A protein surface that mixes aromatic and aliphatic side chains with charges of both signs sets a binder two tasks at once. It has to cover the nonpolar patches while giving the charged and polar groups it buries a fair substitute for water. The surface here belongs to a calcineurin-like phosphoesterase domain-containing protein from Bacillota, and the binder is a helical miniprotein of 87 residues. All structures are computed models, and every binding outcome is a prediction drawn from them, not a measurement.

Target sequence: MRLFAIGDLHMSGGDDKPMDIFGPQWDRHFFHIRENWLNLVRDEDVVLVPGDISWAMQLQDAAEDLAEIGRLPGRKILCKGNHDYWWNSISRVRSVVPPSITVLQHSAADLKDFVVCGTRGWMIPTKDTPLGAQDEKIYLREAERLRLALDAAAGMADGRPLIAMMHYPPLLNGEMDSAYTALMEEYHVHTAVYGHLHGAGIQIGFTGEHNGVRYELVSCDSIGFSPKLILEK

Starting binder: MSEITREMRRLLDEAKRELRVEDIPYTEEEAERWAEEFSRGKATSETFRAYRGAETEAERERALRDYAMERVAILAEEAEEAAEEGR

This is the structural model for those sequences.
């Protein structure tokens, strides 16, 4: 089984939310993603999509974007990003997704060769930018949600590798330890994929090994608007 | 009330309309705190970084609008979770 990842699809729902502020490579970005996806991904593959799927404000508008993703090859596993305003009720989201899409909200899915869990996360504090009180509360609550996701994945793993997906970075260059990385290490996560970072912000992202866990930044612009092969068994 | 606090309140009300959550309250104290965090560099969100780095008023207003959307989206998420738990 092959496992791909690509985050931050930012499908438009027809509005003018400008990703082009990050550069002209965003012009017709989903067209390029779709071409690359069709060339690389097969029906038996899995694609992790860690958040920021659609700019839609309401679920009925996101449903068209979800249908388009559903027609792409592979099993798609999605978690919520910070711009997925349409995603408030997991049960309502599940009622509209095509069969090839599984959605995770501090939960896990069995992928035969792997177990995957997913949650949104939140911004981590840094030495230069401590969190305000509300953001710190959210950060810590999101750590508890990550623990719930990891508990669910661990409960079904049966010796298989654990894969985590988060929309927000669990670490950054210069801030490699957080409540999220501590949890990844405690549960012996094999690989964690994440998105959120774009343009110049990609420079503060980390891809590599840290304390026995592999981290992969997979925001679509950071990986050339093409699903990235993360793992093959 | 400062100018940035008045703008924040306007943008919070716009965000509530866009997200169709007009019934979710925020207090004047919350709006003032969020505006203060923005103006004094205490917030760490990407929207706050865009505000600090903005070179035009249009960029600055967009960043503040995105921050307001973020705050309302969190309140809406909390309300939905509370409703699901209470059934």
């Amino acid at each position: 089984m092959r496992l791909f990842a690509i985050g931050d699809l930012h499908m438009s729902g027809g509005d003018d939310k400008p990703m082009d502020i990050f550069g002209p490579q965003w012009d017709r970005h989903f067209f390029h993603i779709r071409e690359n996806w069709l060339n690389l991904v097969r029906d038996e593959d899995v694609v992790l999509v860690p958040g920021d799927i659609s700019w839609a404000m309401q679920l009925q508008d996101a449903a068209e974007d979800l249908a388009e993703i559903g027609r792409l090859p592979g099993r798609k596993i999605l978690c919520k990003g910070n711009h997925d305003y349409w995603w408030n009720s997991i049960s309502r989201v599940r009622s509209v997704v095509p069969p090839s899409i599984t959605v995770l909200q501090h939960s896990a899915a069995d992928l035969k060769d792997f177990v995957v869990c997913g949650t949104r996360g939140w911004m981590i504090p840094t030495k230069d930018t401590p969190l305000g009180a509300q953001d710190e509360k959210i950060y810590l609550r999101e750590a508890e949600r990550l623990r719930l996701a990891l508990d669910a994945a661990a409960g079904m793993a049966d010796g298989r590798p654990l894969i985590a997906m988060m929309h927000y970075p669990p670490l950054l260059n210069g801030e490699m330890d957080s409540a999220y990385t501590a949890l990844m290490e405690e549960y012996h996560v094999h690989t964690a994929v994440y998105g959120h970072l774009h343009g110049a912000g990609i420079q503060i992202g980390f891809t590599g090994e840290h304390n026995g866990v592999r981290y992969e930044l997979v925001s679509c612009d950071s990986i050339g608007f093409s699903p990235k092969l993360i793992l093959e068994k | 009330m400062s100018e940035i606090t008045r703008e924040m309140r306007r943008l919070l009300d716009e965000a509530k309309r866009e997200l169709r959550v007009e019934d979710i309250p925020y207090t004047e104290e919350e709006a003032e705190r969020w505006a203060e965090e923005f103006s004094r560099g205490k917030a760490t969100s990407e929207t706050f970084r865009a505000y600090r780095g903005a070179e035009t008023e249009a960029e600055r207003e967009r960043a503040l609008r995105d921050y307001a959307m973020e705050r309302v989206a969190i309140l809406a998420e909390e309300a939905e979770e509370a409703a699901e738990e209470g059934r």

Each step mutates the binder and is compared with the parent sequence, meaning the best design up to that point.

What happens with R62G/E78I, both in helix 4? The pair is predicted to be strongly deleterious. In the parent sequence, Arg62 grazes the target's Pro18 and Ile21, and Glu78 grazes its Arg141. The variant has no reliable modeled pose, so its contacts cannot be read. Glycine may destabilize the helix, but neither mutation can be singled out.

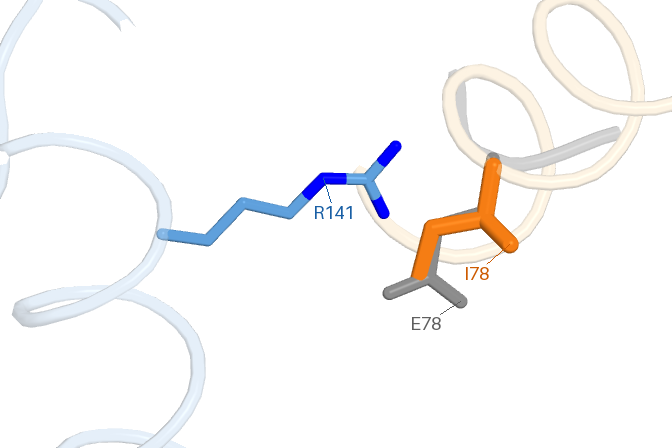
E78I near the target's Arg141, with the variant laid onto the earlier pose, the old side chain in gray, the new one in orange and target residues in blue. The close-ups each come from a single predicted structure, whose polar contacts are dashed; the discussion ignores those that don't recur across predictions.

How does helix 1 respond to E18R/L19Q? The predicted effect is neutral. Arg18 brushes the target's Met57 and Gln58 just as Glu18 does, and Gln19 takes over the packing of Leu19 against the target's Tyr85. This edge of the interface seems tolerant of changes in charge and polarity.

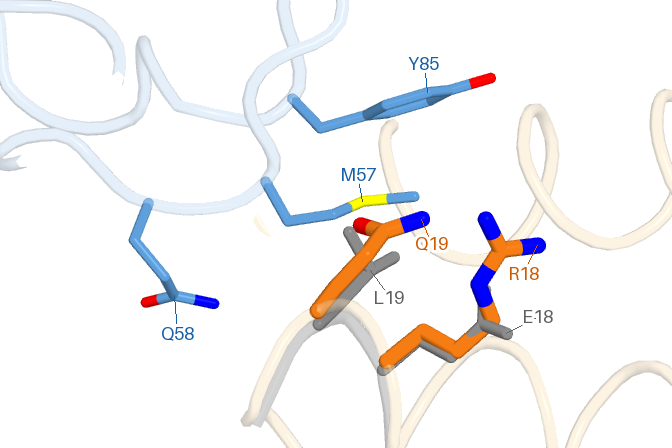
E18R/L19Q with the target's Met57, Gln58 and Tyr85.

What does E37V/E84N do? It is predicted to be deleterious. Val37, in helix 2, removes a negative charge near the target's Asp135, while Asn84, in helix 4, gives up a faint touch on its Ser89 and Ile90. The binder's Glu80 also leaves the target's Asn88 and Ser89, and the backbone hydrogen bond from the binder's Lys42 to the target's Gly132 disappears. Any relief from repulsion is apparently outweighed, though the cause is uncertain.

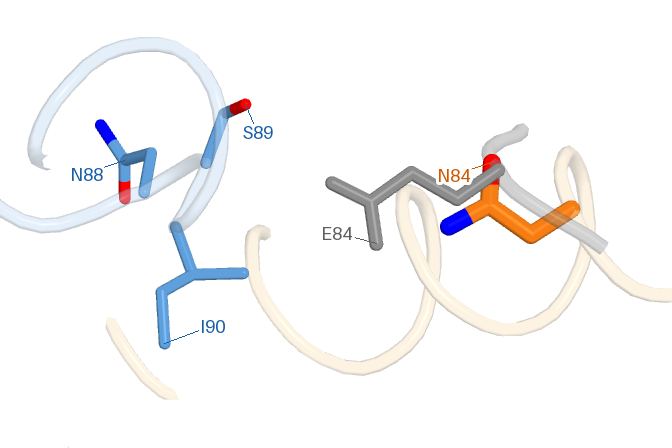
E84N with the target's Asn88, Ser89 and Ile90.

How does E70W, in helix 4, fare? The prediction is strongly deleterious. Glu70 packs against the target's Trp122, and Trp70 reaches Asn82 and Met123 as well. However, the binder shifts, losing the same Lys42 and Glu80 contacts, and its Glu46 gains a hydrogen bond to the target's His83 but comes close to the like-charged Asp52. The bulky ring probably cannot fit without displacing the binder.

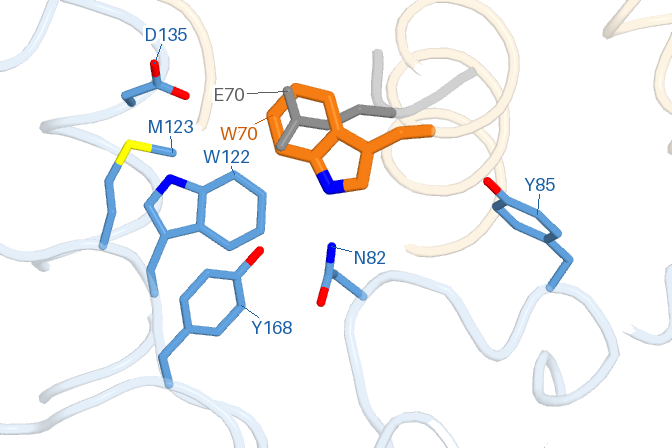
E70W with the target's Asn82, Tyr85, Trp122, Met123, Asp135 and Tyr168.

What about A43Y in helix 2? This mutation is predicted to be neutral. Ala43 has no lasting contact, whereas Tyr43 lies against the target's Leu131 and Gly132. The Lys42 hydrogen bond and the packing of Glu80 on the target's Ser89 are lost, so gains and losses may cancel.

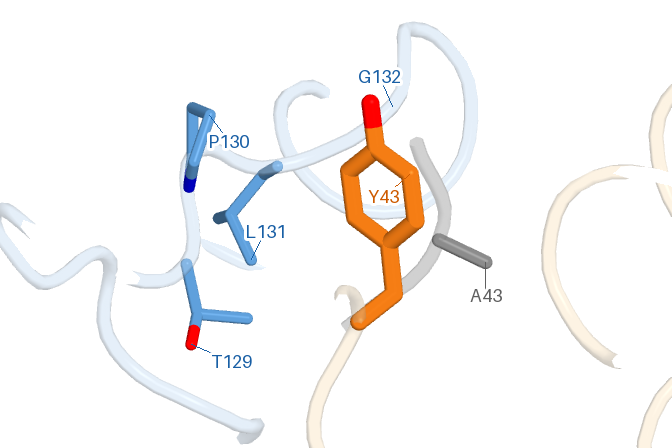
A43Y with the target's Thr129, Pro130, Leu131 and Gly132.

Does the charge reversal E78R matter? It is predicted to make no real difference. Arg78 puts a positive charge beside the target's Arg141, which Glu78 only skims, and the binder's Trp34 loses its hydrogen bond to the target's Gln134. Long, flexible side chains with access to water may soften the repulsion.

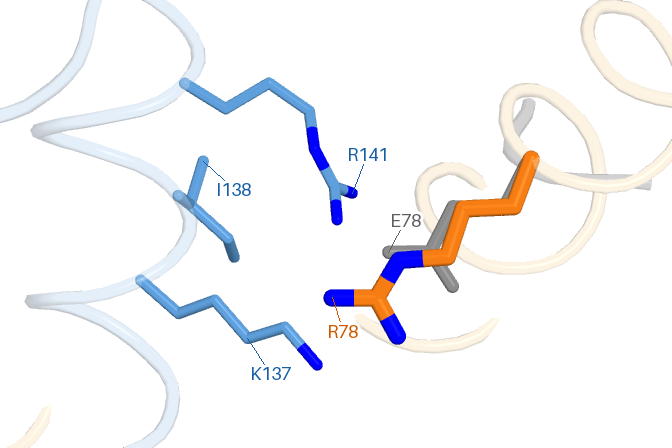
E78R with the target's Lys137, Ile138 and Arg141.

What follows from R20L/A43R? The predicted outcome is neutral. Leu20, in the loop after helix 1, rests on the target's Gln58 as Arg20 does, suggesting that this contact needs no charge. Arg43 makes only glancing contact with the target's Met123 and Thr129. The pose moves and the Lys42 hydrogen bond goes, at no evident net cost.

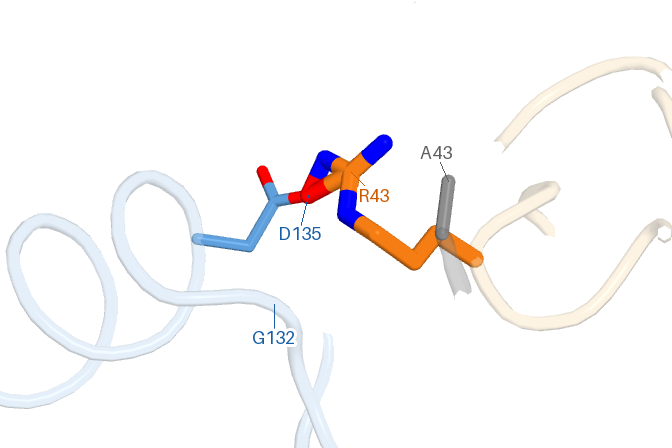
A43R with the target's Gly132 and Asp135.

How is M69E received in helix 4? It too is predicted to be neutral. Met69 packs against the target's Met57 and Tyr85, while Glu69 keeps only Tyr85, and the binder's Glu80 slips off the target's Asn88. The methylene groups of glutamate may supply enough nonpolar surface for the tyrosine ring.

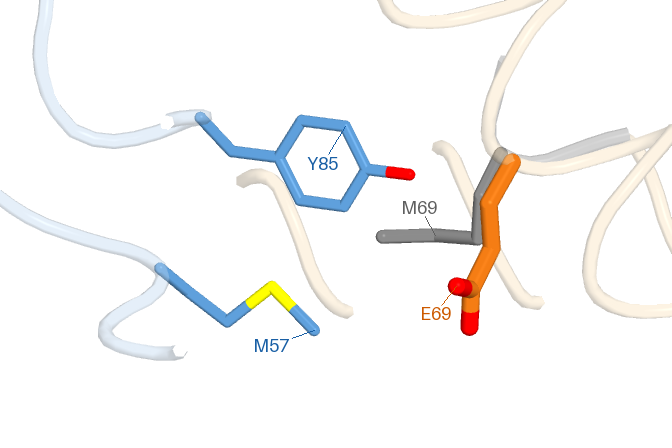
M69E with the target's Met57 and Tyr85.

What is the result of E70W/E78Q? The combination is predicted to be strongly deleterious. Trp70 packs on the target's Trp122 and Met123, and Gln78 lightly touches its Gln134, Ile138 and Arg141. As the pose shifts, the binder's Leu19 reaches the target's Met57, but Trp34 stops packing on the target's Gln134 and the Lys42 hydrogen bond breaks. Since E70W alone fares similarly, tryptophan is the likely cause.

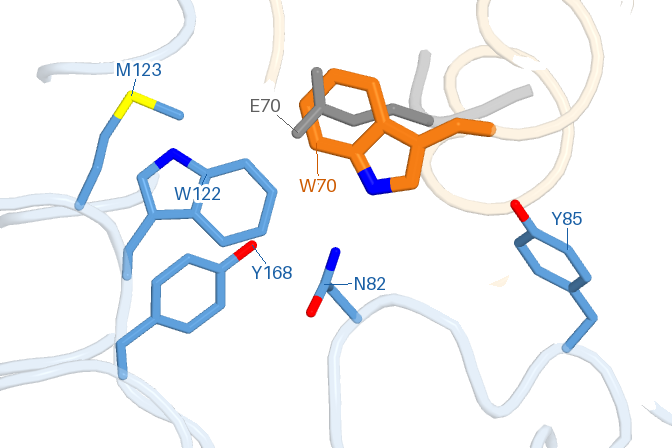
E70W with the target's Asn82, Tyr85, Trp122, Met123 and Tyr168.

What does E77H bring to helix 4? A deleterious effect is predicted. Glu77 forms salt bridges with the target's Lys80 and Arg120, whereas His77 only packs against and hydrogen-bonds to Lys80. The binder's Glu81 and Glu84 gain hydrogen bonds to the target, and Lys42 loses its own. A largely uncharged imidazole appears to be a poor substitute for a carboxylate facing basic side chains.

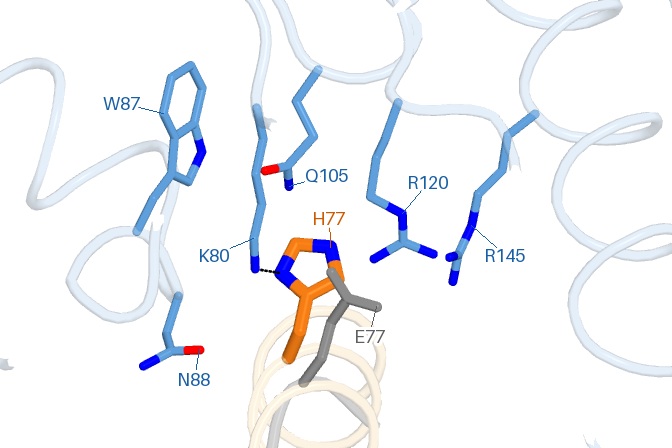
E77H with the target's Lys80, Trp87, Asn88, Gln105, Arg120 and Arg145.

Where does T44S/E78D lead? It is predicted to be neutral. Position 44, in helix 2, trades packing on the target's Met123 for packing on Thr129, and Asp78 forms a salt bridge with the target's Arg141. The hydrogen bonds of Trp34 and Lys42 are lost. Taken with E78R, this suggests that the charge at position 78 matters little.

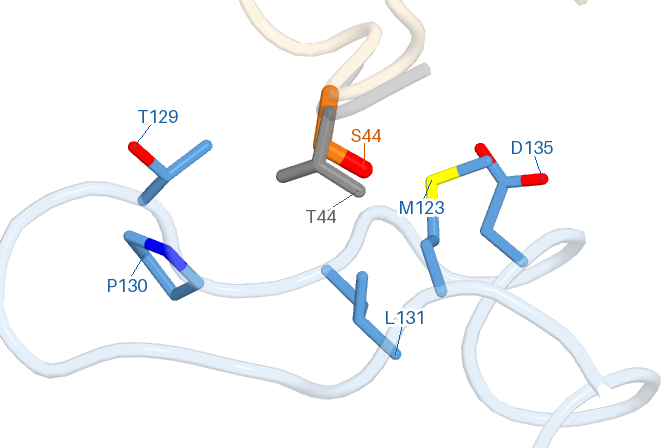
T44S with the target's Met123, Thr129, Pro130, Leu131 and Asp135.

What is the effect of L19V? The prediction is again neutral. The shorter valine leaves the target's Tyr85 and just reaches its Gln58. Elsewhere the Lys42 hydrogen bond goes, while the binder's Thr44, Glu77 and Glu80 gain polar contacts with the target's Asp135, Arg141 and Ser89, respectively. Packing from position 19 onto Tyr85 looks dispensable.

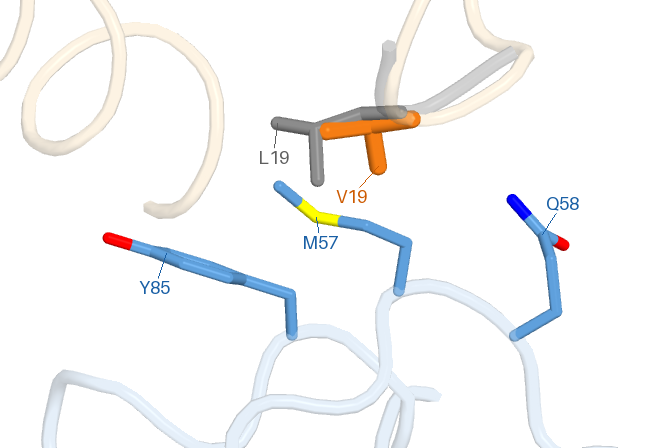
L19V with the target's Met57, Gln58 and Tyr85.

Does D66E, in helix 4, change anything? It is predicted to be beneficial, and the variant becomes the parent sequence. Neither Asp66 nor Glu66 holds a steady contact with the target here, and the Lys42 hydrogen bond is lost, so the contacts do not explain the gain. One possibility is that glutamate, a better helix former than aspartate, steadies helix 4.

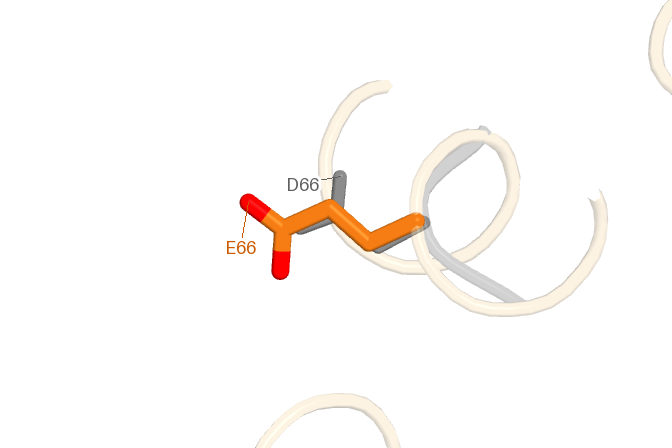
D66E, with no target residue close enough to be drawn.

What comes of A43R/R52Y? The pair is predicted to be beneficial and joins D66E in the parent sequence. In helix 3, Arg52 only skims the target's Thr129, but Tyr52 packs on its Met123. Arg43 makes no steady contact, giving up the light touch of Ala43 on the target's Met123 and Asp135. The pose shifts, so that the binder's Ser45 packs on and hydrogen-bonds to the target's Thr129, and Glu46 meets the target's Ile204. An aromatic ring against methionine is a plausible source of the gain, but R52Y is never tested alone.

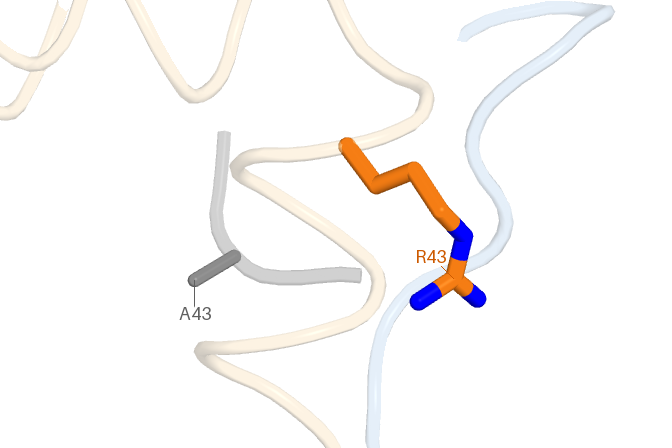
A43R, with the old binder laid onto the new pose and no target residue close enough to be drawn.

How does E57D/E70D, in helix 4, compare? It is predicted to be strongly deleterious. The binder's position 57 has no steady contact before or after. In the parent sequence, Glu70 packs on the target's Trp122 and hydrogen-bonds to its Tyr168, while Asp70 merely brushes Asn82, His83 and Tyr85. The pose shifts and the Ser45 and Glu46 contacts vanish, although Glu77 gains a salt bridge to the target's Arg145. Aspartate keeps the charge but may lack the reach.

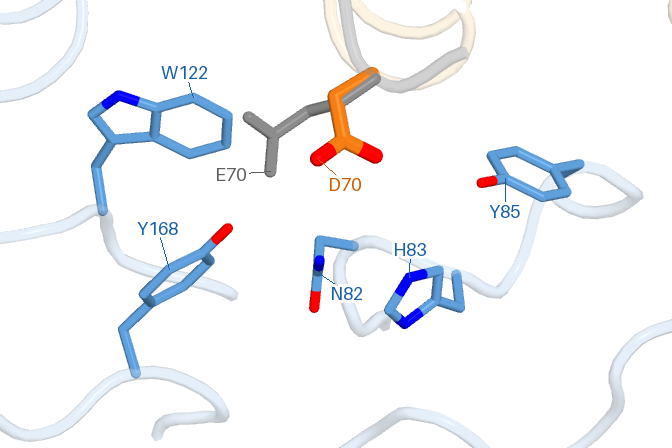
E70D with the target's Asn82, His83, Tyr85, Trp122 and Tyr168.

And what of G53N/E70D? Here the prediction is also strongly deleterious. Asn53, in the loop after helix 3, loses the slight contact of Gly53 with the target's Ile21 and Phe22. Asp70 hydrogen-bonds to the target's Tyr85 instead of engaging Trp122 and Tyr168. The shifted binder lays Arg62 on the target's Pro18 but again loses the Ser45 and Glu46 contacts. E70D is common to this step and the previous one, making it the likely cause, though it is not isolated.

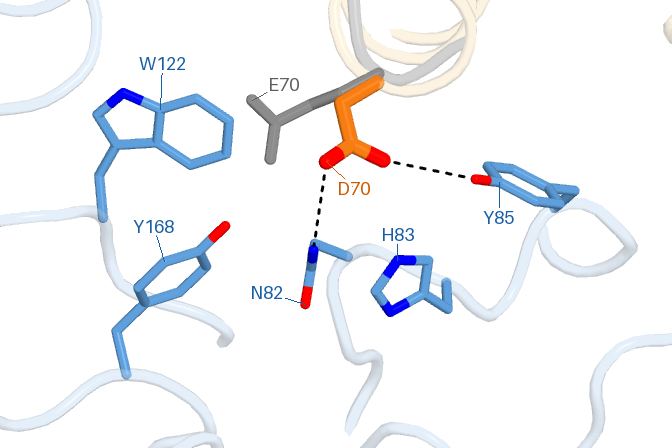
E70D with the target's Asn82, His83, Tyr85, Trp122 and Tyr168.

The best design overall carries A43R/R52Y/D66E. It is predicted to bind far better than the starting binder, and its interface is modeled with confidence.

Final binder: MSEITREMRRLLDEAKRELRVEDIPYTEEEAERWAEEFSRGKRTSETFRAYYGAETEAERERALREYAMERVAILAEEAEEAAEEGR

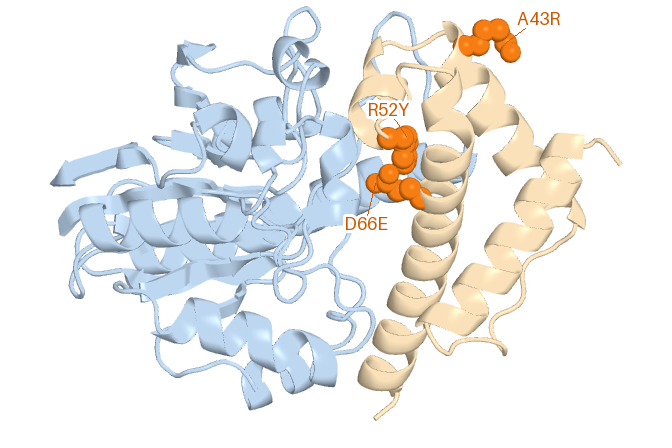
The whole final complex, with the target in pale blue, the binder in pale orange and the side chains that differ from the start as orange spheres.

The predictions favor a binder whose helix 4 presents glutamates at particular places. Position 70 appears to need that length and polarity to lie on the target's Trp122 and reach Tyr168, and position 77 a negative charge for the target's Lys80 and Arg120. Glutamate is also favored over aspartate at position 66, where it hydrogen-bonds to the target's His83 in the final model. The binder's Arg71 and Glu81 pair with the target's Asp135 and Arg145, and Ile74 covers its Trp122 and Ile138, though these positions are not varied.

On helix 3, the predictions favor aromatic packing around the target's Met123, with Tyr52 introduced alongside Arg43. The neighboring Tyr51, also unvaried, lies against the target's Met123, Tyr168, Pro169, His196 and Leu197 in the final model. Binder positions 18, 19, 20, 43, 44, 69 and 78 accept several substitutions with little predicted effect. The changes to avoid are tryptophan and probably aspartate at position 70, histidine at position 77, and the pairs R62G/E78I and E37V/E84N.